# Reading an antibody interface: binders for a DUF6291 protein

The target is a DUF6291 domain-containing protein from Eubacteriales: MKNNAYNSFVFHGSYYERLQVFDRETRLRFYEAIIEFSLAGIEPDFEKDSEVYRVWLWIRNEVKENNKFGLLFR

The starting binder is an antibody Fv: VH: QVQLQESGPGLVKPSQTLSLTCSFSGFSVSDDDYEDGWIRQPSGKGLEWLAHIYDDGRAFYNPSLKSRLTISKDTSKNQVSLKITSVTAADTAVYFCARLVDDEVWLVSWGQGTLVTVSS VL: DIQMTQSTSSLSASVGDRVTITCRASQSILGILNWYQQKPGKAVKLLIYWTGSRQSGVPSRFSGSGSGTDYTLTISSLQQEDFATYFCQQLLRWPFTFGQGTKLEIK

Structure prediction before any mutation:
Amino acid sequence: MKNNAYNSFVFHGSYYERLQVFDRETRLRFYEAIIEFSLAGIEPDFEKDSEVYRVWLWIRNEVKENNKFGLLFR
Amino acid sequence: QVQLQESGPGLVKPSQTLSLTCSFSGFSVSDDDYEDGWIRQPSGKGLEWLAHIYDDGRAFYNPSLKSRLTISKDTSKNQVSLKITSVTAADTAVYFCARLVDDEVWLVSWGQGTLVTVSS
Amino acid sequence: DIQMTQSTSSLSASVGDRVTITCRASQSILGILNWYQQKPGKAVKLLIYWTGSRQSGVPSRFSGSGSGTDYTLTISSLQQEDFATYFCQQLLRWPFTFGQGTKLEIK
Repeated sequence: MKNNAYNSFVFHGSYYERLQVFDRETRLRFYEAIIEFSLAGIEPDFEKDSEVYRVWLWIRNEVKENNKFGLLFR
Repeated sequence: QVQLQESGPGLVKPSQTLSLTCSFSGFSVSDDDYEDGWIRQPSGKGLEWLAHIYDDGRAFYNPSLKSRLTISKDTSKNQVSLKITSVTAADTAVYFCARLVDDEVWLVSWGQGTLVTVSS
Repeated sequence: DIQMTQSTSSLSASVGDRVTITCRASQSILGILNWYQQKPGKAVKLLIYWTGSRQSGVPSRFSGSGSGTDYTLTISSLQQEDFATYFCQQLLRWPFTFGQGTKLEIK
């Protein structure tokens, strides 16, 4: 299903809704992280002791669940 | 599945140093993107995070216990340890180790807990 | 530190009841909140993460909701095994503080 579309992934509306608490610059960082992680397994460089990193961890787990393990995570 | 097992002294006298060890199976403490830590619960009271250590070795401590805490990891033994200096009766609690793993479905895995009593 | 407050320390209910447990943060926690169940002599069990996501193996009668500073755990129809102490925890900012707990007792 999701594996055969290497250049596509599911972006759930819940990611968009949850990120509305952040300003536009921060939302852009998250959107780029979601895209790059989903398509290429690229981790963003958020600081591990930051609130942005804690929010990323919750979103990343949602992205993994919604896109199955057919995507690269390197 | 990860298993966490606490090991501790059971009884410690006031003013001594309390040492706790958490042993992991199914994971290496050298794996990326996790953090391990210690939580305690005094009898009939709430839970309190004491310290955590990231996979890169950076350690963070609950300010409420000031500088009495030291957390460390030993990757060769797959262990994480906590020391609490100058203990008092207020340090009597059940101590849990825990792991937050971000490479799987987000899991907060807890050990079974070990009771430590501080008494003369 | 972000303080988490569970204003009810003890709640009595009967099997079949609908129960709501509340948790309030001293500042917005952006929905980064877990709920745990603790029974005496047993490991602490994660029930709900990220406000409303059920952990694998948790019955559908458990649900969570909330935003900003106000969060709830709801058990839609209590079962005998649900009598326990329930804790909320924020994971936005270190230290990852817990609520004081709400003990759910059989009436």

The site runs from a loop carrying Lys48 and Asp49 into a helical stretch where charged Glu51, Arg54, Arg60 and Lys64 mix with hydrophobic Val55, Leu57 and Trp58. Val21 and Phe22 add further nonpolar surface.

Binder residues are marked HC (heavy chain) or LC (light chain) and numbered sequentially along each chain; unmarked residues belong to the target. All structures and binding effects are computed estimates, untested by experiment.

## HC R58Q

Problem: HC Arg58 only grazes Lys48. Is the binder weaker or stronger with glutamine?

Solution: Neither, by prediction. Glutamine also just grazes Lys48, and the starting design stays.

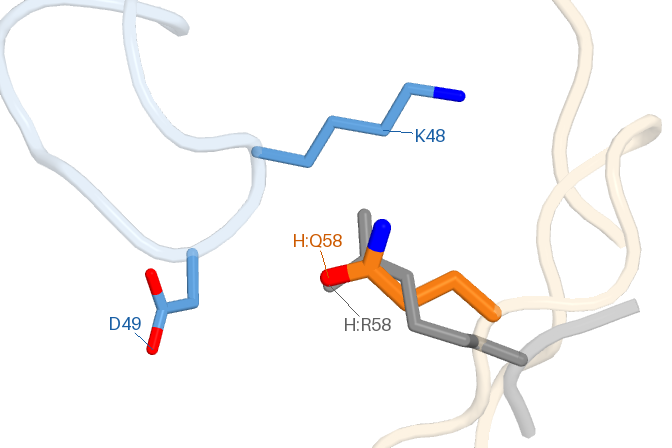
HC R58Q, with the old side chain gray, the new one orange, and target Lys48 and Asp49 blue. The close-ups each come from a single predicted structure, whose polar contacts are dashed; the text counts only contacts that most of the models share.

## LC R93S

Problem: LC Arg93 forms a salt bridge with Glu51. Would serine be a step backward?

Solution: No, the prediction is more like standing still. Serine packs against Glu51, suggesting the bridge is dispensable. The replacement is not kept.

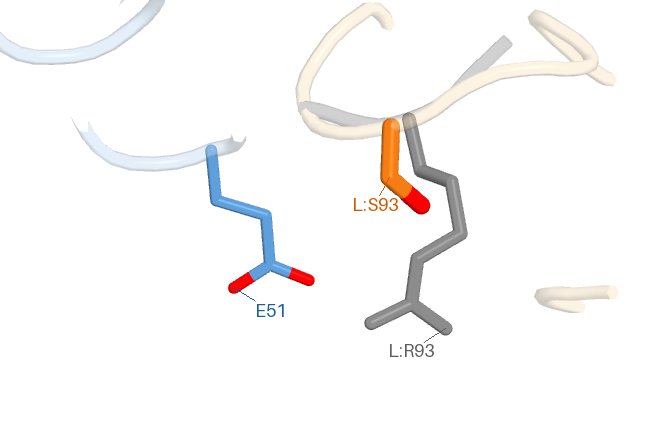
LC R93S beside target Glu51.

## LC I32L/L92I

Problem: LC Ile32 rests against Val55 and Trp58, and LC Leu92 against Glu51. Is exchanging these isomers an upgrade?

Solution: No, more of a predicted sidegrade, and it is not adopted. Both keep their partners and also reach Arg54, with little change in chemistry.

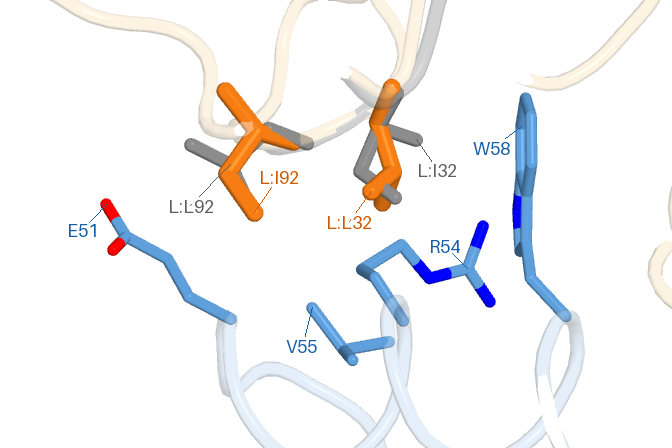
LC I32L/L92I with target Glu51, Arg54, Val55 and Trp58.

## HC W106Y

Problem: HC Trp106 lies against Leu57 and Asn61. Does tyrosine improve, impair or maintain binding?

Solution: It is expected to maintain binding, so tryptophan stays. Tyrosine trades Leu57 for Trp58 and hydrogen-bonds to Asn61, plausibly an even exchange.

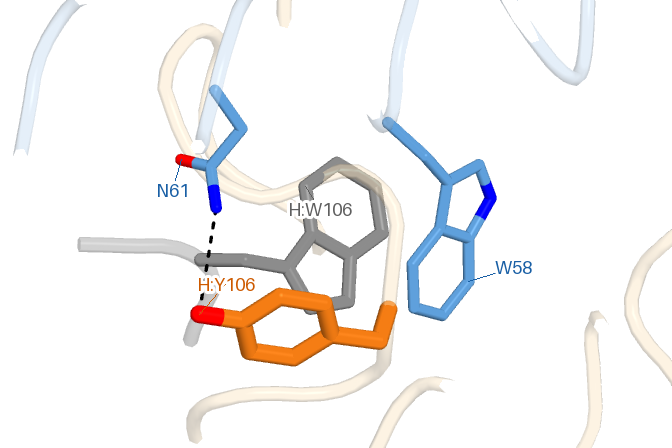
HC W106Y near target Trp58 and Asn61, with the old binder laid onto the new pose.

## HC D102Y

Problem: HC Asp102 brushes Tyr53, Leu57 and Arg60. Weaker or stronger with tyrosine?

Solution: Stronger in the model, making this the best design so far. Tyrosine packs against Leu57, hydrogen-bonds to Arg54 and makes a backbone hydrogen bond with Arg60. A ring with a polar tip probably suits this mixed surface. Salt bridges also appear from HC Asp33 to Arg60 and from HC Asp103 to Lys64.

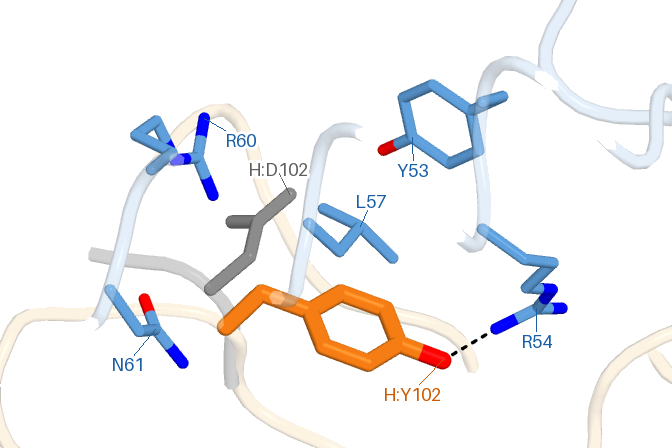
HC D102Y among target Tyr53, Arg54, Leu57 and Arg60.

## HC D32S/E35S

Problem: HC Asp32 has no stable target partner, while HC Glu35 pairs with Arg54. Would two serines be a step backward?

Solution: Yes, predicted binding worsens greatly, and the variant is dropped. No reliable pose emerges. Losing the charge opposite Arg54 is a likely cause, though neither replacement is isolated.

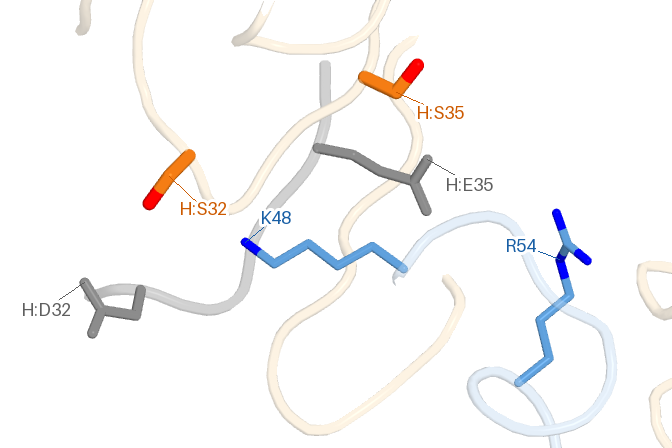
HC D32S/E35S with target Lys48 and Arg54.

## HC R58Q in the HC Tyr102 background

Problem: In the best design so far, HC Arg58 forms a salt bridge with Glu47 and leans on Lys48. Is glutamine an upgrade here?

Solution: Yes, a predicted upgrade, and it is kept. Glutamine merely skims Lys48, while HC Tyr54 gains packing against Tyr53. These contacts do not clearly explain the gain, but a replacement's effect evidently can depend on its background.

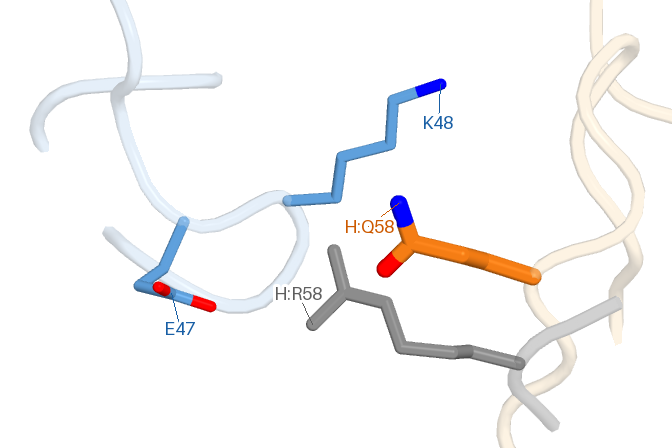
HC R58Q beside target Glu47 and Lys48.

## HC Y54N and LC L92H

Problem: HC Tyr54 packs against Lys48 and Tyr53 and hydrogen-bonds to Arg54 and the Lys48 backbone. LC Leu92 touches Glu51. Do asparagine and histidine, respectively, improve, impair or maintain binding?

Solution: They severely impair predicted binding and are discarded. The complex cannot be modeled with confidence. Lost nonpolar packing at either position could be responsible.

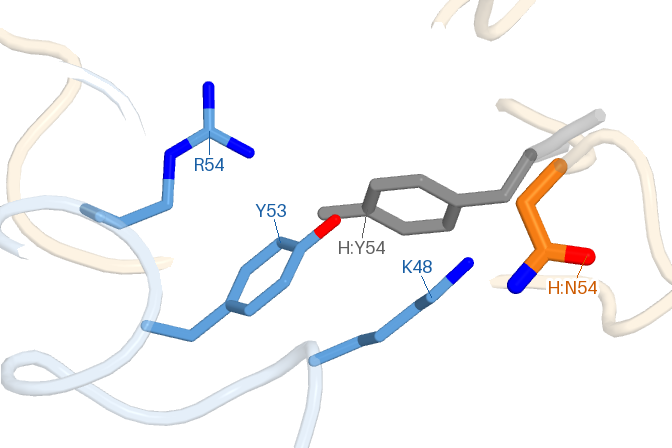
HC Y54N, laid onto the earlier design's pose, with target Lys48, Tyr53 and Arg54.

## HC F60E/W106F

Problem: HC Phe60 contacts Lys48 and Asp49, and HC Trp106 contacts Leu57 and Asn61. Weaker or stronger with glutamate and phenylalanine?

Solution: Weaker, by prediction, so neither is kept. HC Glu60 puts negative charge near Asp49, and the smaller HC Phe106 hardly reaches Asn61. Repulsion and lost packing may both contribute.

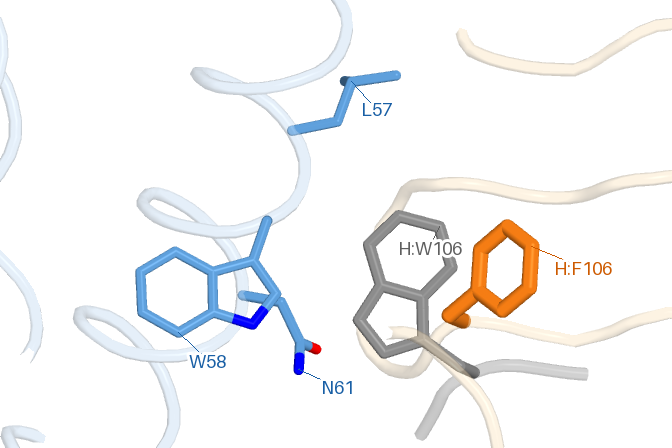
HC W106F with target Leu57, Trp58 and Asn61.

## LC I32Y/R93N

Problem: LC Ile32 touches Val55, and LC Arg93 pairs with Glu51. Would tyrosine and asparagine be a step backward?

Solution: Yes, modeled binding worsens, and both are dropped. Tyrosine adds packing against Arg54 and a hydrogen bond to its backbone, but asparagine scarcely meets Glu51 and LC Leu30 loses Phe22. The bulky ring may shift its loop.

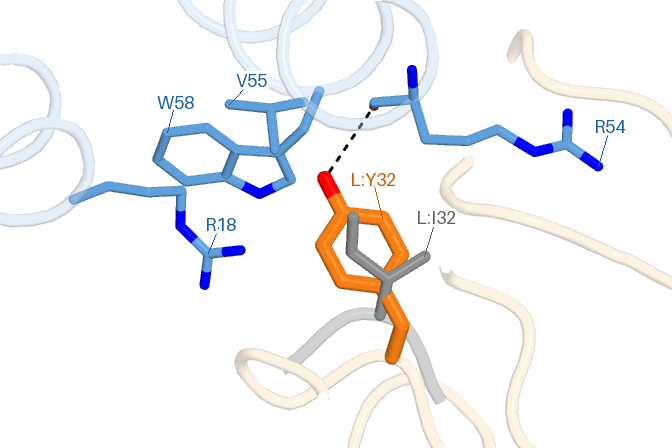
LC I32Y with target Arg54, Val55 and Trp58.

## HC D56W

Problem: HC Asp56 forms a salt bridge with Lys48. Is tryptophan an upgrade?

Solution: No, a large predicted downgrade, so aspartate stays. With no trustworthy pose, we can only infer that lost charge, added bulk or both disrupt the fit around Lys48.

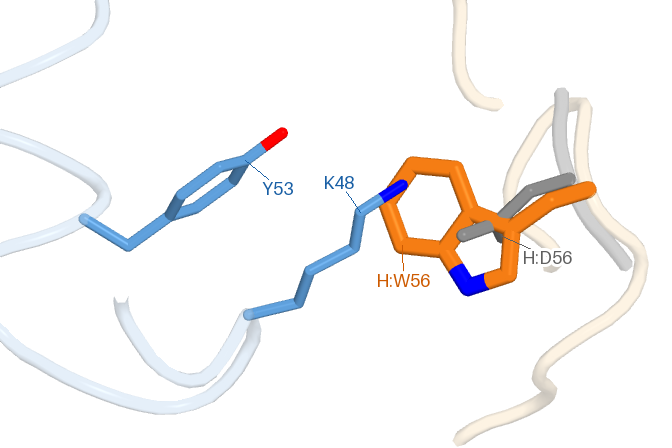
HC D56W, laid onto the earlier design's pose, near target Lys48 and Tyr53.

## HC V29S/W106Y and LC I32F/R93K

Problem: HC Val29 makes no lasting target contact, HC Trp106 meets Leu57 and Asn61, LC Ile32 meets Val55, and LC Arg93 pairs with Glu51. Do these four replacements improve, impair or maintain binding?

Solution: They are expected to impair it and are set aside. LC Phe32 reaches Arg54, Val55 and Trp58, but HC Tyr106 only brushes Arg54, and LC Lys93 touches Glu51 without a salt bridge. HC Asp55 loses its bridge to Lys48. LC Leu30 again loses Phe22 with a ring at LC 32, though no single replacement can be blamed.

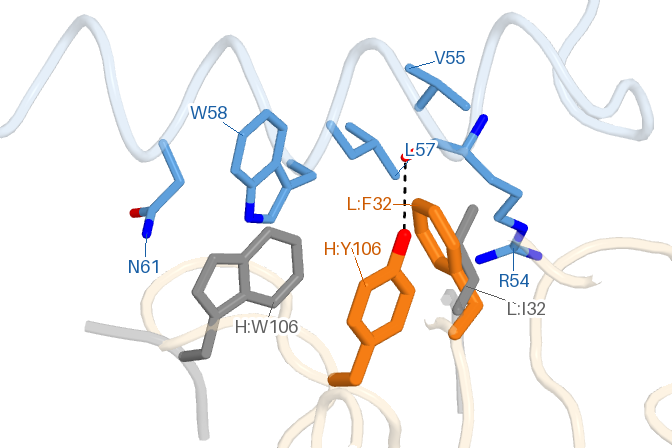
LC I32F and HC W106Y with target Arg54, Val55, Leu57, Trp58 and Asn61.

## HC F60Q and LC L91Y

Problem: HC Phe60 lies against Lys48 and Asp49, and LC Leu91 has a backbone hydrogen bond with Arg54. Weaker or stronger with glutamine and tyrosine?

Solution: Weaker in the model, so both are dropped. Tyrosine packs and hydrogen-bonds with Arg54, but glutamine barely reaches Asp49, and packing contacts with Phe22, Tyr53 and Val55 are lost elsewhere. Both variants lacking HC Phe60 fare worse, suggesting its ring is useful.

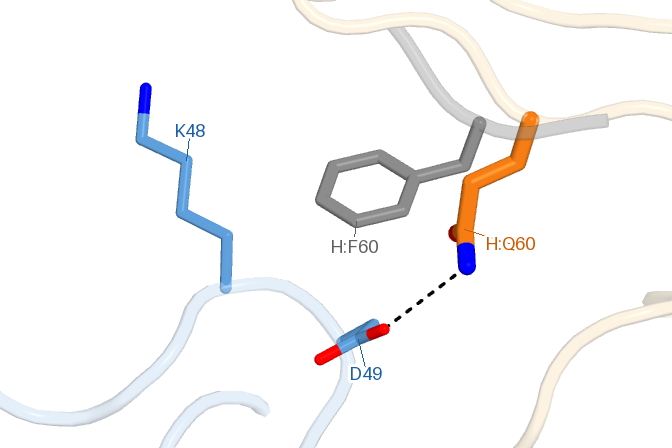
HC F60Q beside target Lys48 and Asp49.

## HC D56Q

Problem: HC Asp56 pairs with Lys48. Would neutral glutamine be a step backward?

Solution: Yes, computed binding worsens, and aspartate remains. Glutamine holds no steady target contact. Since glutamine and tryptophan both lose ground, the negative charge probably matters.

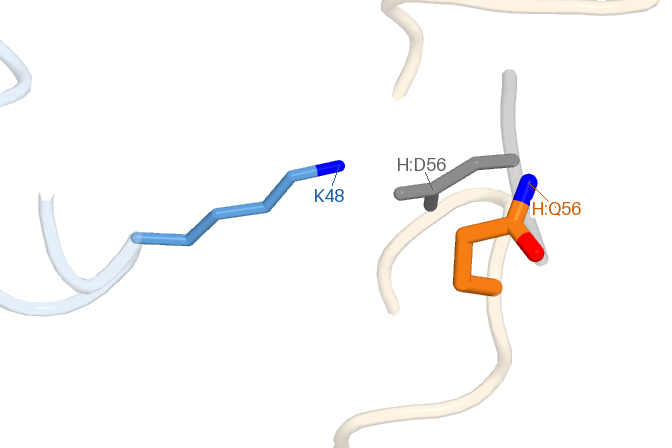
HC D56Q beside target Lys48.

## HC Y54F and LC I32L

Problem: HC Tyr54 hydrogen-bonds to Arg54 and the Lys48 backbone while packing against Lys48 and Tyr53. LC Ile32 touches Val55. Are phenylalanine and leucine an upgrade?

Solution: Yes, a predicted upgrade, and both carry forward. HC Phe54 retains only the Lys48 packing, while LC Leu32 spans Arg54, Val55 and Trp58. The hydroxyl seems expendable. Broader leucine packing may help, but it brought no gain in the earlier pairing, so the credit is unresolved.

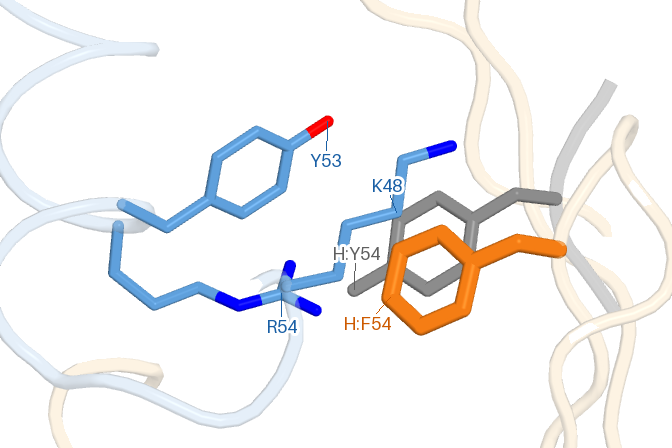
HC Y54F with target Lys48, Tyr53 and Arg54.

## HC D31I/V105G and LC L91T/R93S

Problem: HC Asp31 and HC Val105 lack stable target contacts, LC Leu91 grazes Arg54, and LC Arg93 pairs with Glu51. Do these replacements improve, impair or maintain binding?

Solution: They are expected to improve it, and all four are kept. HC Gly105 gains a backbone hydrogen bond with Asn61, perhaps because glycine lets the loop approach. HC Ile31 stays unengaged, LC Thr91 still grazes Arg54, and LC Ser93 rests against Glu51. Their contributions cannot be separated.

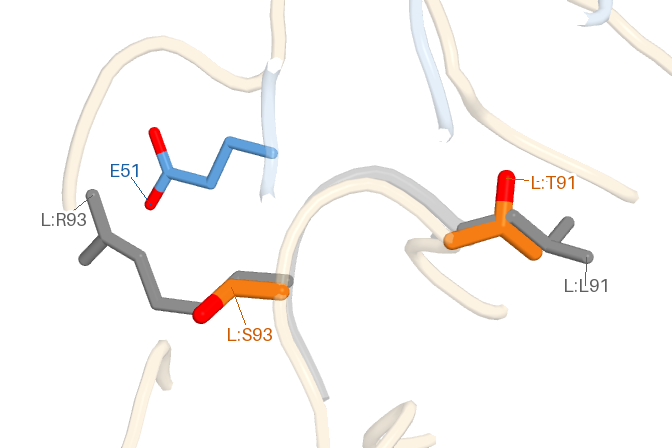
LC L91T/R93S with target Glu51.

## HC D33N/E35D and LC L32I/F96V

Problem: HC Asp33 and HC Glu35 form salt bridges with Arg60 and Arg54, respectively. LC Leu32 covers Arg54, Val55 and Trp58, and LC Phe96 also meets Arg54. Weaker or stronger with these four replacements?

Solution: Far weaker, by prediction, and none is kept. No dependable pose results. Neutralizing one acid, shortening another and reshaping the packing around Arg54 may remove too much support at once.

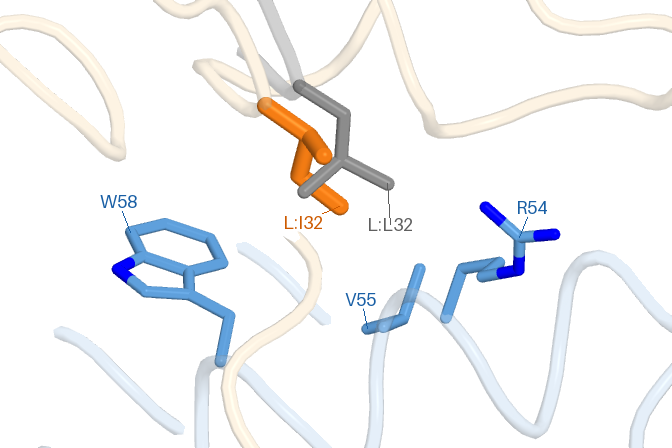
LC L32I with target Arg54, Val55 and Trp58.

## What this target wants

The best design overall carries HC D31I/Y54F/R58Q/D102Y/V105G and LC I32L/L91T/R93S. It is predicted to bind far better than the start, with moderate confidence in its modeled interface.

Its sequence is: VH: QVQLQESGPGLVKPSQTLSLTCSFSGFSVSIDDYEDGWIRQPSGKGLEWLAHIFDDGQAFYNPSLKSRLTISKDTSKNQVSLKITSVTAADTAVYFCARLVYDEGWLVSWGQGTLVTVSS VL: DIQMTQSTSSLSASVGDRVTITCRASQSILGLLNWYQQKPGKAVKLLIYWTGSRQSGVPSRFSGSGSGTDYTLTISSLQQEDFATYFCQQTLSWPFTFGQGTKLEIK

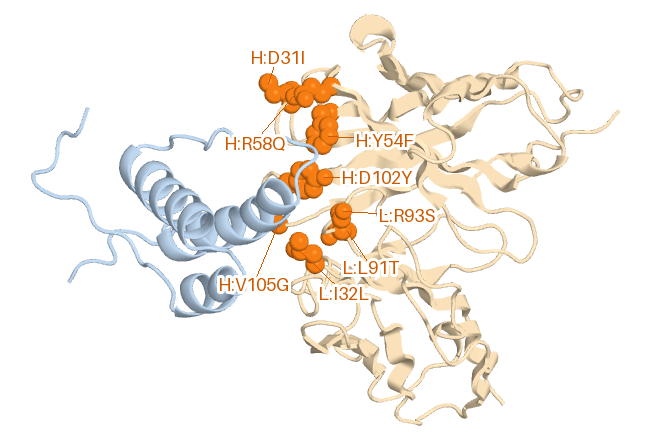
The whole final complex, with the target pale blue, the binder pale orange and side chains that differ from the start as orange spheres.

The predictions favor acids facing the target's positive charges: HC Asp55 and HC Asp56 at Lys48, HC Glu35 at Arg54, and HC Asp33 at Arg60. Of these, only HC Asp56 is tested alone. Single replacements also support tyrosine at HC 102, spanning Arg54 and Leu57, and then glutamine at HC 58.

Around these, the favored design places rings at HC 54 and HC 60 against the Lys48–Asp49 loop, LC Phe96 against Arg54, and LC Trp50 against Leu57 and Trp58. Leucines at LC 30 and LC 32 cover hydrophobic patches, while small residues suffice at HC 105 and LC 93.

The predictions argue against removing the paired acids and, on the less certain evidence of combined replacements, against an acid beside Asp49, small polar residues in place of the HC 54 or HC 60 rings, and an aromatic side chain at LC 32.